Side-chain swaps in a minibinder against an Alistipes fibronectin type-III domain-containing protein

The starting design is a helical minibinder of 67 residues that rests its second and third helices against the target, a fibronectin type-III domain-containing protein from Alistipes.

Target sequence: MRRYLIYFPLLFLTVSCEIIEEDISGRAVTTIAPADDAEVPAGETLFRWRAVDRATGYELCVATEGRIVADTLLAADTLGLARSYGCRLRLEAGRYEWTVAAFNSGYETSSPALRLTVAEEPVPEEPEKSDNPESAEP

Starting binder: SRERELFIASLRNFLESAEDKRLAIKYAKAMFKPFKAYMEENYSPQEVLRLKRDFAKLLKEIRKLIQ

Co-folded model of the target and the binder:
């Protein structure tokens, strides 16, 4: 039947038309900041890592006690010129683990889990009393 | 999106049930290409990037079953 003949060419065409992505699964994802076991001030934290050749995107995952608190995707530079990528995240005070996975449409590689401590935000101080000796002093 | 999640779930079922995992991956890549094109026309670049991430993770999981 003609439909069976179509199956053979379709299977062959399917193999010929498949996405060809470079196997990046053996490449390292080298993180830049924060360092493993870093303590960082309250506010925004810059997460940064080196580009992985032939990656089309990256996933920054930040978790606390196994619960994901951030899952951020970044596209790779289409020209392939970027040497690193970064993402700023505001995190509450606490202890976190984070990873970066580099991927293309067929393969993925991930950094080790890195540890991070975000310090508590300082309590705003009340305005200081004047130090002027000519003013009333407490 | 729901469409992305359903497509990935369907591919997972197909890949997990196939006897020839290497051939099934080739079929999955062929099905992925037109679905990605559809999402590029109908969804944000961020959704397409998430599709690529989901597919890469799925294939990694299936490849572990080959070894």
């Amino acid at each position: 039947m003609r439909r069976y003949l179509i199956y053979f060419p379709l299977l062959f065409l399917t193999v010929s038309c498949e996405i060809i992505e470079e196997d990046i699964s053996g490449r390292a994802v080298t993180t830049i900041a924060p360092a493993d076991d870093a303590e960082v001030p309250a506010g925004e934290t810059l997460f940064r890592w080196r580009a992985v050749d032939r990656a089309t995107g990256y996933e920054l995952c930040v978790a606390t006690e196994g619960r994901i608190v951030a899952d951020t995707l970044l596209a790779a530079d289409t020209l392939g010129l970027a040497r690193s990528y970064g993402c700023r995240l505001r995190l509450e005070a606490g202890r976190y683990e984070w990873t970066v996975a580099a991927f293309n449409s067929g393969y993925e590689t991930s950094s080790p889990a890195l540890r991070l401590t975000v310090a508590e935000e300082p309590v705003p101080e009340e305005p200081e009393k004047s130090d002027n000796p000519e003013s009333a002093e407490p | 999106s729901r469409e992305r999640e359903l497509f990935i779930a369907s591919l997972r079922n197909f890949l997990e049930s196939a006897e020839d995992k290497r051939l099934a991956i080739k079929y999955a890549k062929a099905m992925f290409k037109p679905f990605k094109a559809y999402m590029e026309e109908n969804y944000s670049p961020q959704e397409v990037l998430r599709l690529k991430r989901d597919f890469a993770k799925l294939l990694k999981e299936i490849r572990k079953l080959i070894q």

Helix 3 lies across the target's strands and the loop around target Gly106. Binder Leu49 meets target Leu73, Leu74, Ala75 and Phe103, while binder Arg53 pairs with target Glu59 and Asp71. Helix 2 leans on the target's stretch from Leu11 to Ile19.

Every structure and binding verdict here comes from computation, not experiment. Each trial alters the parent, the best design so far. Residues belong to the binder unless marked as the target's.

1. Q: Tyr27 rests on target Leu11, Lys60 grazes target Glu108, and Arg63 touches target Tyr107 and hydrogen-bonds to the backbone of target Gly106. What follows from Tyr27 to Asp, Lys60 to Ser and Arg63 to Gln? A: Predicted affinity falls sharply. The binder sits differently, with Asp27 and Gln63 making no lasting contact and Ser60 just brushing target Ala75. Losing the aromatic contact or the backbone bond may be responsible.

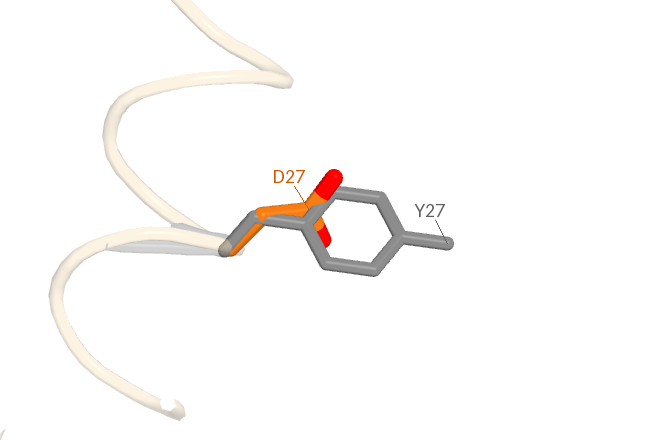
Tyr27 to Asp, with the old binder laid onto the new pose, the old side chain gray and the new orange; target residues, blue in close-ups, are too distant to draw. Here and below, any dashes link polar atoms that lie close in one sampled model; the text goes by what most predictions agree on, which may be fewer bonds.

2. Q: Ala30 touches target Thr14, while Arg53 lies on target Phe103 and forms salt bridges with target Glu59 and Asp71. How do Ala30 to Gln and Arg53 to Ile fare? A: They are predicted to impair binding severely, and no reliable pose emerges. Isoleucine cannot pair with the target's acids, a plausible cause, though the larger residue at 30 may contribute.

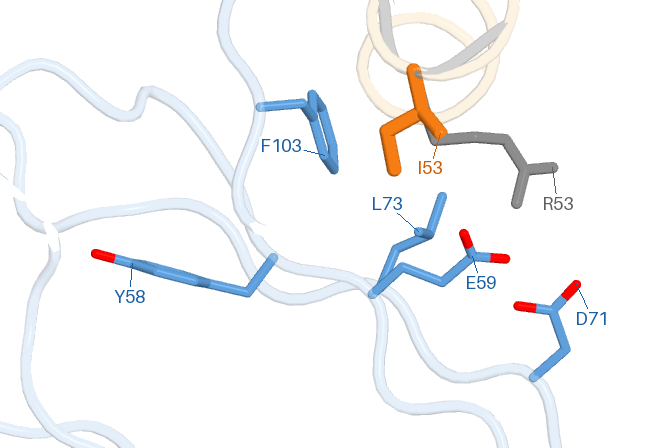
Arg53 to Ile, laid onto the parent's pose, with target Glu59, Asp71, Leu73 and Phe103.

3. Q: What about Lys60 to Tyr and Arg63 to Leu, where the lysine skims target Glu108 and the arginine holds target Gly106 and Tyr107? A: The pair is predicted to be very harmful. The binder cannot be placed with confidence. Leucine's side chain cannot donate arginine's hydrogen bond, which may matter, but the tyrosine could share the blame.

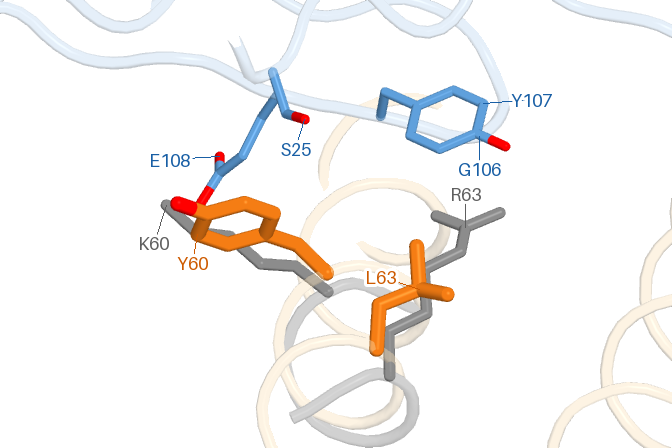
Arg63 to Leu and Lys60 to Tyr, with target Gly106, Tyr107 and Glu108.

4. Q: Neither Ala37 in helix 2 nor Tyr43 in the following loop keeps contact with the target. What do Ala37 to Glu and Tyr43 to Ser do? A: Predicted affinity rises, and both swaps carry forward. The new residues also stay off the target, although Pro34 now meets target Phe12. Any effect seems indirect.

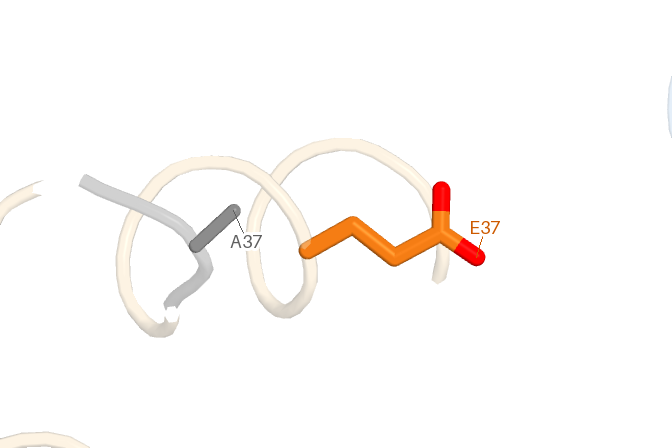
Ala37 to Glu, with no target residue near enough to draw.

5. Q: Ala56 in helix 3 sits against target Tyr107. What comes of Ala56 to Leu? A: It is predicted to impair binding greatly, leaving no dependable pose. Leucine is probably too long for the space beside this target loop.

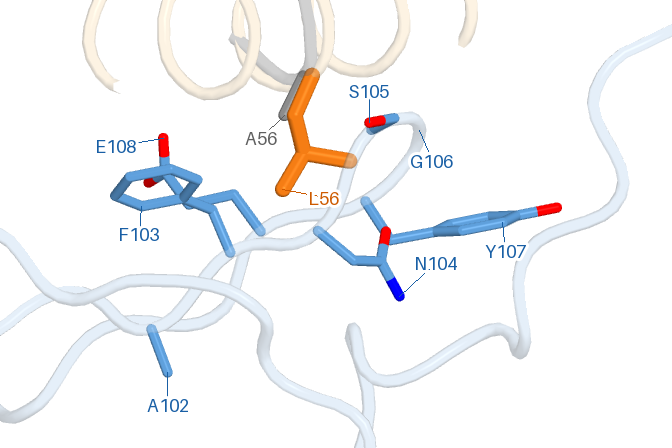
Ala56 to Leu, laid onto the parent's pose, with target Ala102 through Glu108.

6. Q: Arg2 in helix 1 has no regular partner on the target. How does Arg2 to Ile fare? A: The swap is predicted to be helpful and joins the parent. Ile2 has no partner either, but Lys29 gains a backbone-to-backbone hydrogen bond with target Ile19, Lys36 touches that same residue, and Ala30 meets target Glu18. Pro34 leaves target Phe12, and Lys52 leaves target Ser105. The contacts do not reveal how position 2 brings this about.

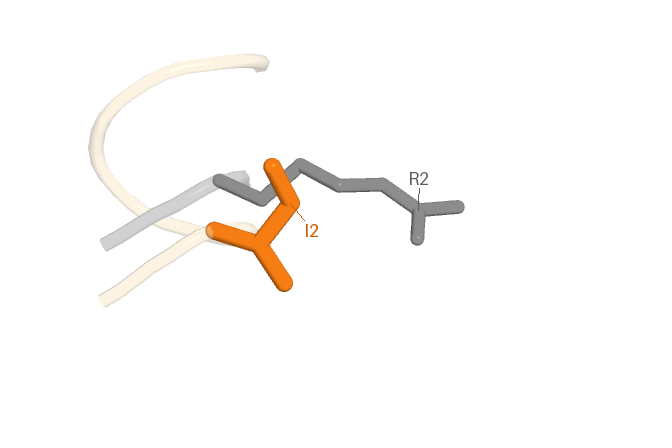
Arg2 to Ile, with no target residue within drawing range.

7. Q: Lys26 in helix 2 now forms a salt bridge with target Glu18. What does Lys26 to Ile do? A: Predicted affinity falls. Ile26 makes no stable contact, Lys29 and Ala30 come off target Glu18, and the backbone bond to target Ile19 disappears. The charge pair likely steadies this part of the parent's interface.

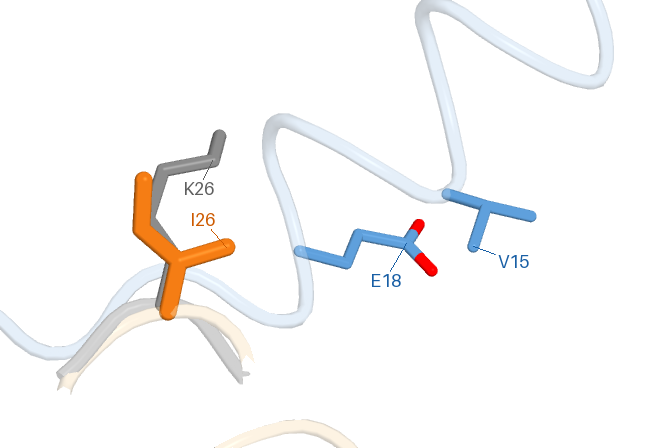
Lys26 to Ile, with target Val15 and Glu18.

8. Q: Leu49 covers target Leu73 to Ala75 and Phe103, Lys52 also touches target Phe103, and Leu59 meets target Gly106. What follows from Leu49 to Ser, Lys52 to Arg and Leu59 to Glu? A: Together they are predicted to be highly harmful, and the binder's placement becomes uncertain. Making both leucines polar probably strips helix 3 of hydrophobic contact, though no single swap can be blamed.

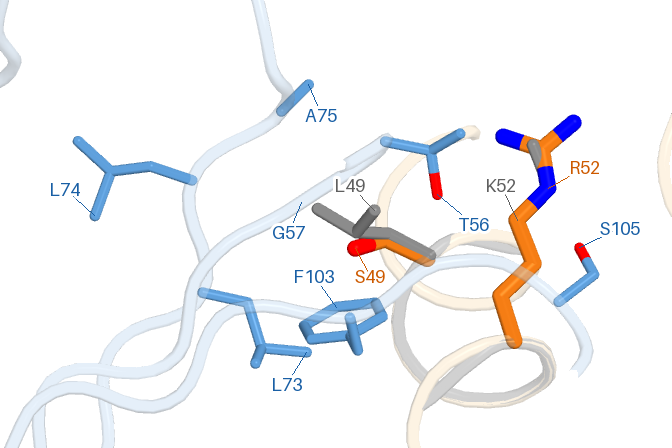
Leu49 to Ser and Lys52 to Arg, laid onto the parent's pose, with target Leu73, Leu74, Ala75 and Phe103.

9. Q: Lys29 contacts target Glu18 and Ile19, Lys52 target Phe103, and Ala56 target Tyr107. What about Lys29 to Gln, Lys52 to Glu and Ala56 to Val? A: The set is predicted to improve binding, and this design becomes the parent. Glu52 hydrogen-bonds to target Thr56 and Ser105, including the latter's backbone, and lies against target Phe103 and Asn104. Val56 spans target Phe103, Gly106 and Tyr107, while Gln29 only grazes target Ser105 and Gly106. The pose shifts: helix 2 releases target Glu18 and Ile19, and Arg50 and Lys57 gain salt bridges to target Glu59. Glutamate likely suits the target's hydroxyl and backbone donors, and compact valine may fit where leucine does not, but the credit cannot be divided.

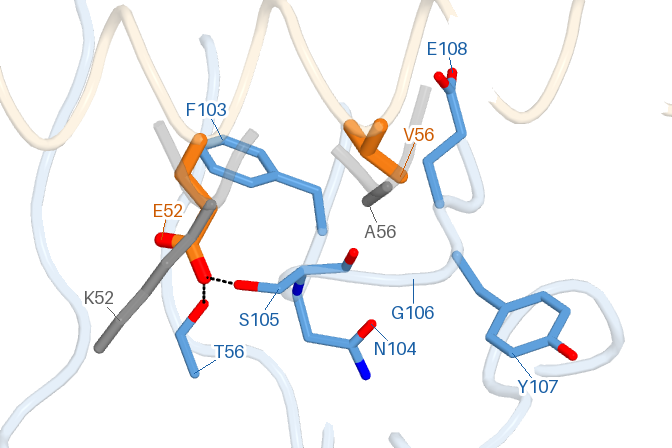
Lys52 to Glu and Ala56 to Val, with target Thr56 and Phe103 through Glu108.

10. Q: Gln46 bonds to the backbone of target Leu73, Glu52 bonds to target Thr56 and Ser105, and Phe55 rests on that serine. How do Gln46 to Asp, Glu52 to Ser and Phe55 to Ser fare? A: They are predicted to impair binding. Asp46 loses contact, Ser52 touches target Phe103 and Ser105 without hydrogen bonds, and Arg50 parts from target Asp71. Ser55 and Val56 gain bonds to the backbone of target Ser105, apparently too little compensation. Serine may be too short to stand in for glutamate.

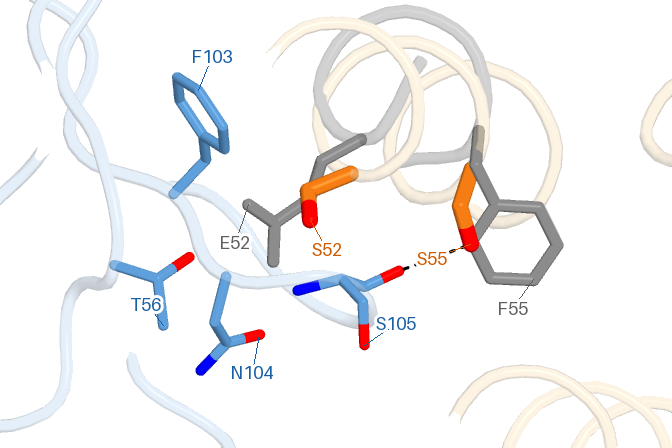
Glu52 to Ser and Phe55 to Ser, with target Thr56, Phe103, Asn104 and Ser105.

11. Q: Gln29 brushes target Ser105 and Gly106, while Arg50 pairs with target Glu59 and Asp71 and leans on target Leu73. What comes of Gln29 to Glu and Arg50 to Lys? A: Predicted affinity holds about level, so the parent stays. In a shifted pose, Glu29 is off the target and Lys50 keeps only target Leu73. Val56 gains target Ser105, and Leu59 loses target Gly106. The salt bridges from position 50 appear dispensable.

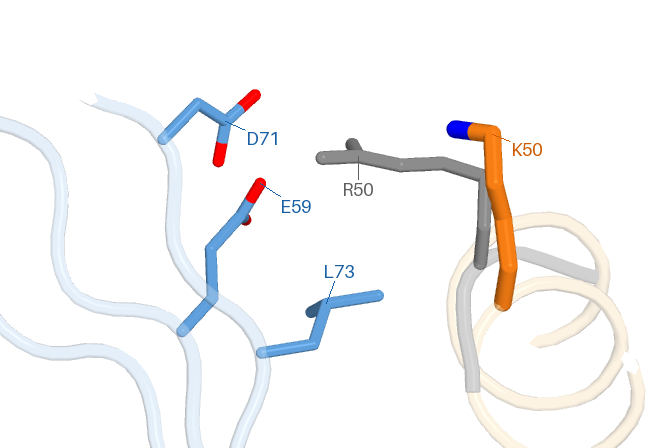
Arg50 to Lys, with target Glu59, Asp71 and Leu73.

12. Q: Arg50 has those same partners, and Lys60 forms a salt bridge with target Glu108. What do Arg50 to Lys and Lys60 to Arg do? A: They are predicted to be harmless but bring no clear gain, and are not kept. Lys50 again touches only target Leu73, and Arg53 no longer presses against target Glu59. Arg60 preserves the bridge, suggesting that either positive residue serves there.

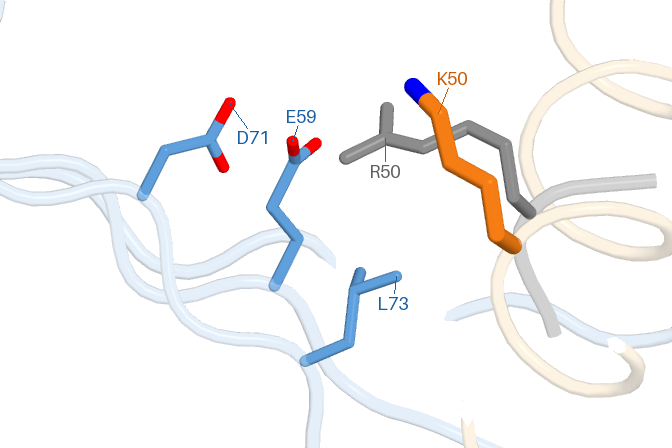
Arg50 to Lys, beside target Glu59, Asp71 and Leu73.

13. Q: Phe32 in helix 2 touches target Ser105. What follows from Phe32 to Asp? A: Predicted binding hardly changes, and the parent stands. Asp32 is out of contact, Gln46 loses its bond to target Leu73, and target Ser105 loses a bond from Glu52 and its contact with Phe55. These contacts seem to add little.

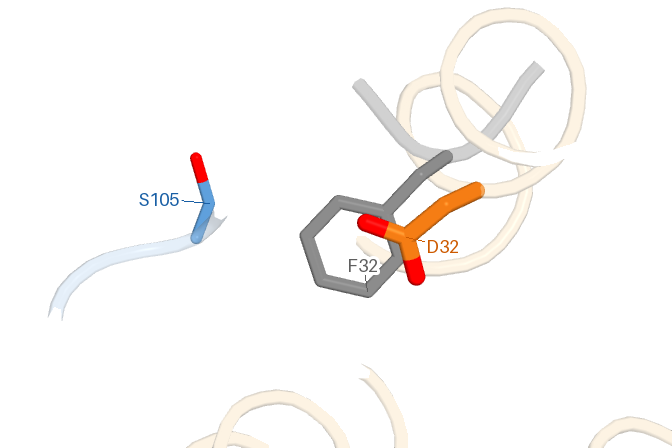
Phe32 to Asp, with target Ser105.

14. Q: Leu49 nestles against target Leu73, Leu74 and Ala75. How does Leu49 to Glu fare? A: Predicted affinity falls steeply. Glu49 finds no lasting partner, the pose shifts, and hydrogen bonds from Gln46 to target Leu73 and from Glu52 to target Ser105 are lost. Burying a charge on a nonpolar patch is costly, so this lone swap points to Leu49 as a hydrophobic anchor.

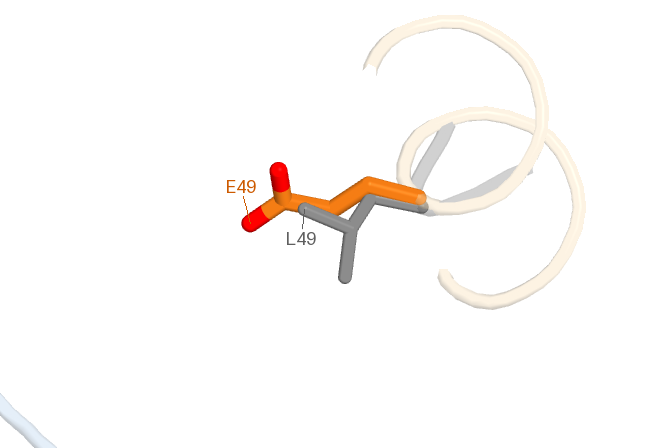
Leu49 to Glu, with the old binder laid onto the new pose and no target residue close enough to show.

15. Q: Ala9 in helix 1 and Pro34 in helix 2 lack regular target contacts, while Val56 meets target Phe103, Gly106 and Tyr107. What about Ala9 to Ser, Pro34 to Gly and Val56 to Ala? A: The combination is predicted to be very harmful. The pose moves, Ala56 reaches only target Tyr107, and both Arg53's bridge to target Glu108 and Lys60's packing against it disappear. Alanine may underfill the site, although the other swaps could unsettle the binder's helices.

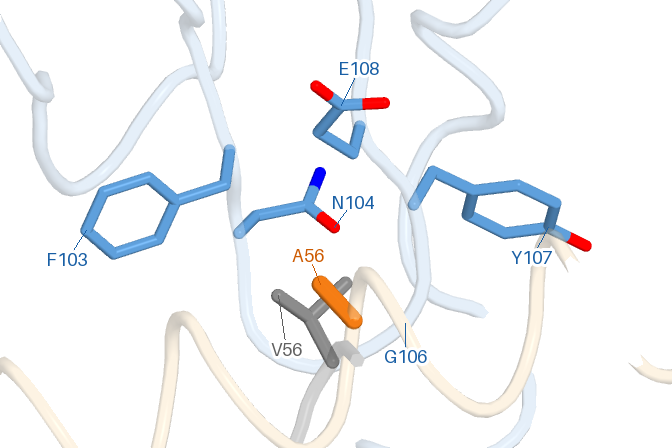
Val56 to Ala, with target Phe103, Gly106, Tyr107 and Glu108.

16. Q: Met31 in helix 2 makes no sustained target contact. What does Met31 to Thr do? A: It is predicted to be roughly neutral and is not adopted. Thr31 makes no such contact either, which probably explains the tolerance.

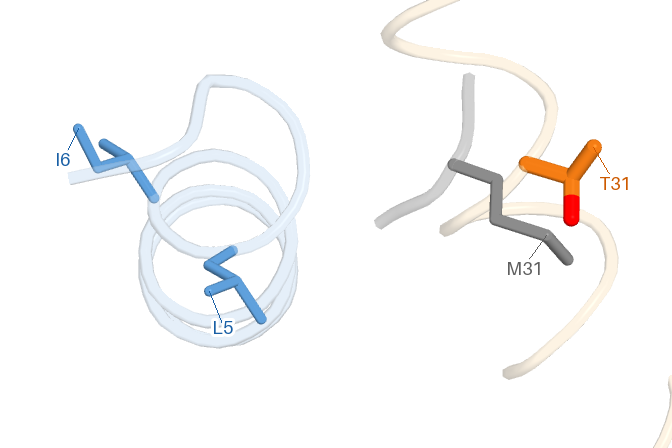
Met31 to Thr, with target Leu5 and Ile6.

The best design overall comes from trial 9. It carries Arg2 to Ile, Lys29 to Gln, Ala37 to Glu, Tyr43 to Ser, Lys52 to Glu and Ala56 to Val. Its predicted binding is far better than the starting design's, and its interface is confidently modelled.

Final binder: SIERELFIASLRNFLESAEDKRLAIKYAQAMFKPFKEYMEENSSPQEVLRLERDFVKLLKEIRKLIQ

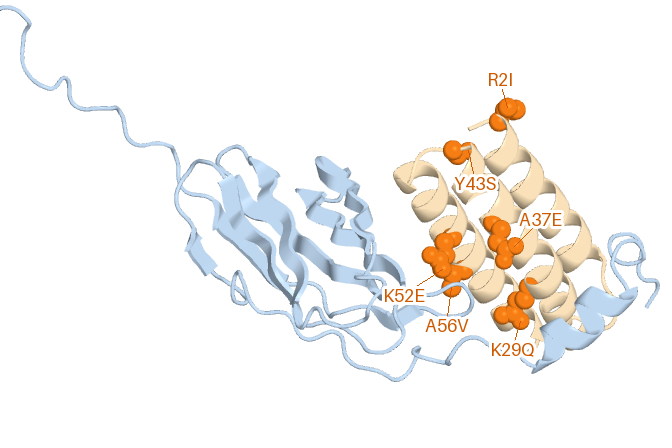
The final complex, with the target pale blue, the binder pale orange and side chains that differ from the start as orange spheres.

For this target, the predictions favor an interface carried by helix 3. They most clearly favor hydrophobic Leu49 on target Leu73 to Ala75. They also favor a compact nonpolar residue, Val56, against target Phe103, Gly106 and Tyr107, and a hydrogen-bond acceptor, Glu52, long enough to reach target Thr56 and Ser105, though support for both comes from grouped swaps.

Around these, the favored design sets positive Arg53, Lys57 and Lys60 against target Glu59 and Glu108, with Leu59 and Arg63 at target Gly106. Positions 31 and 32 tolerate the swaps tried, and position 50 accepts lysine. The predictions argue against a charge at 49 or leucine at 56 and, less certainly, against shrinking Val56 or removing the arginines at 53 and 63.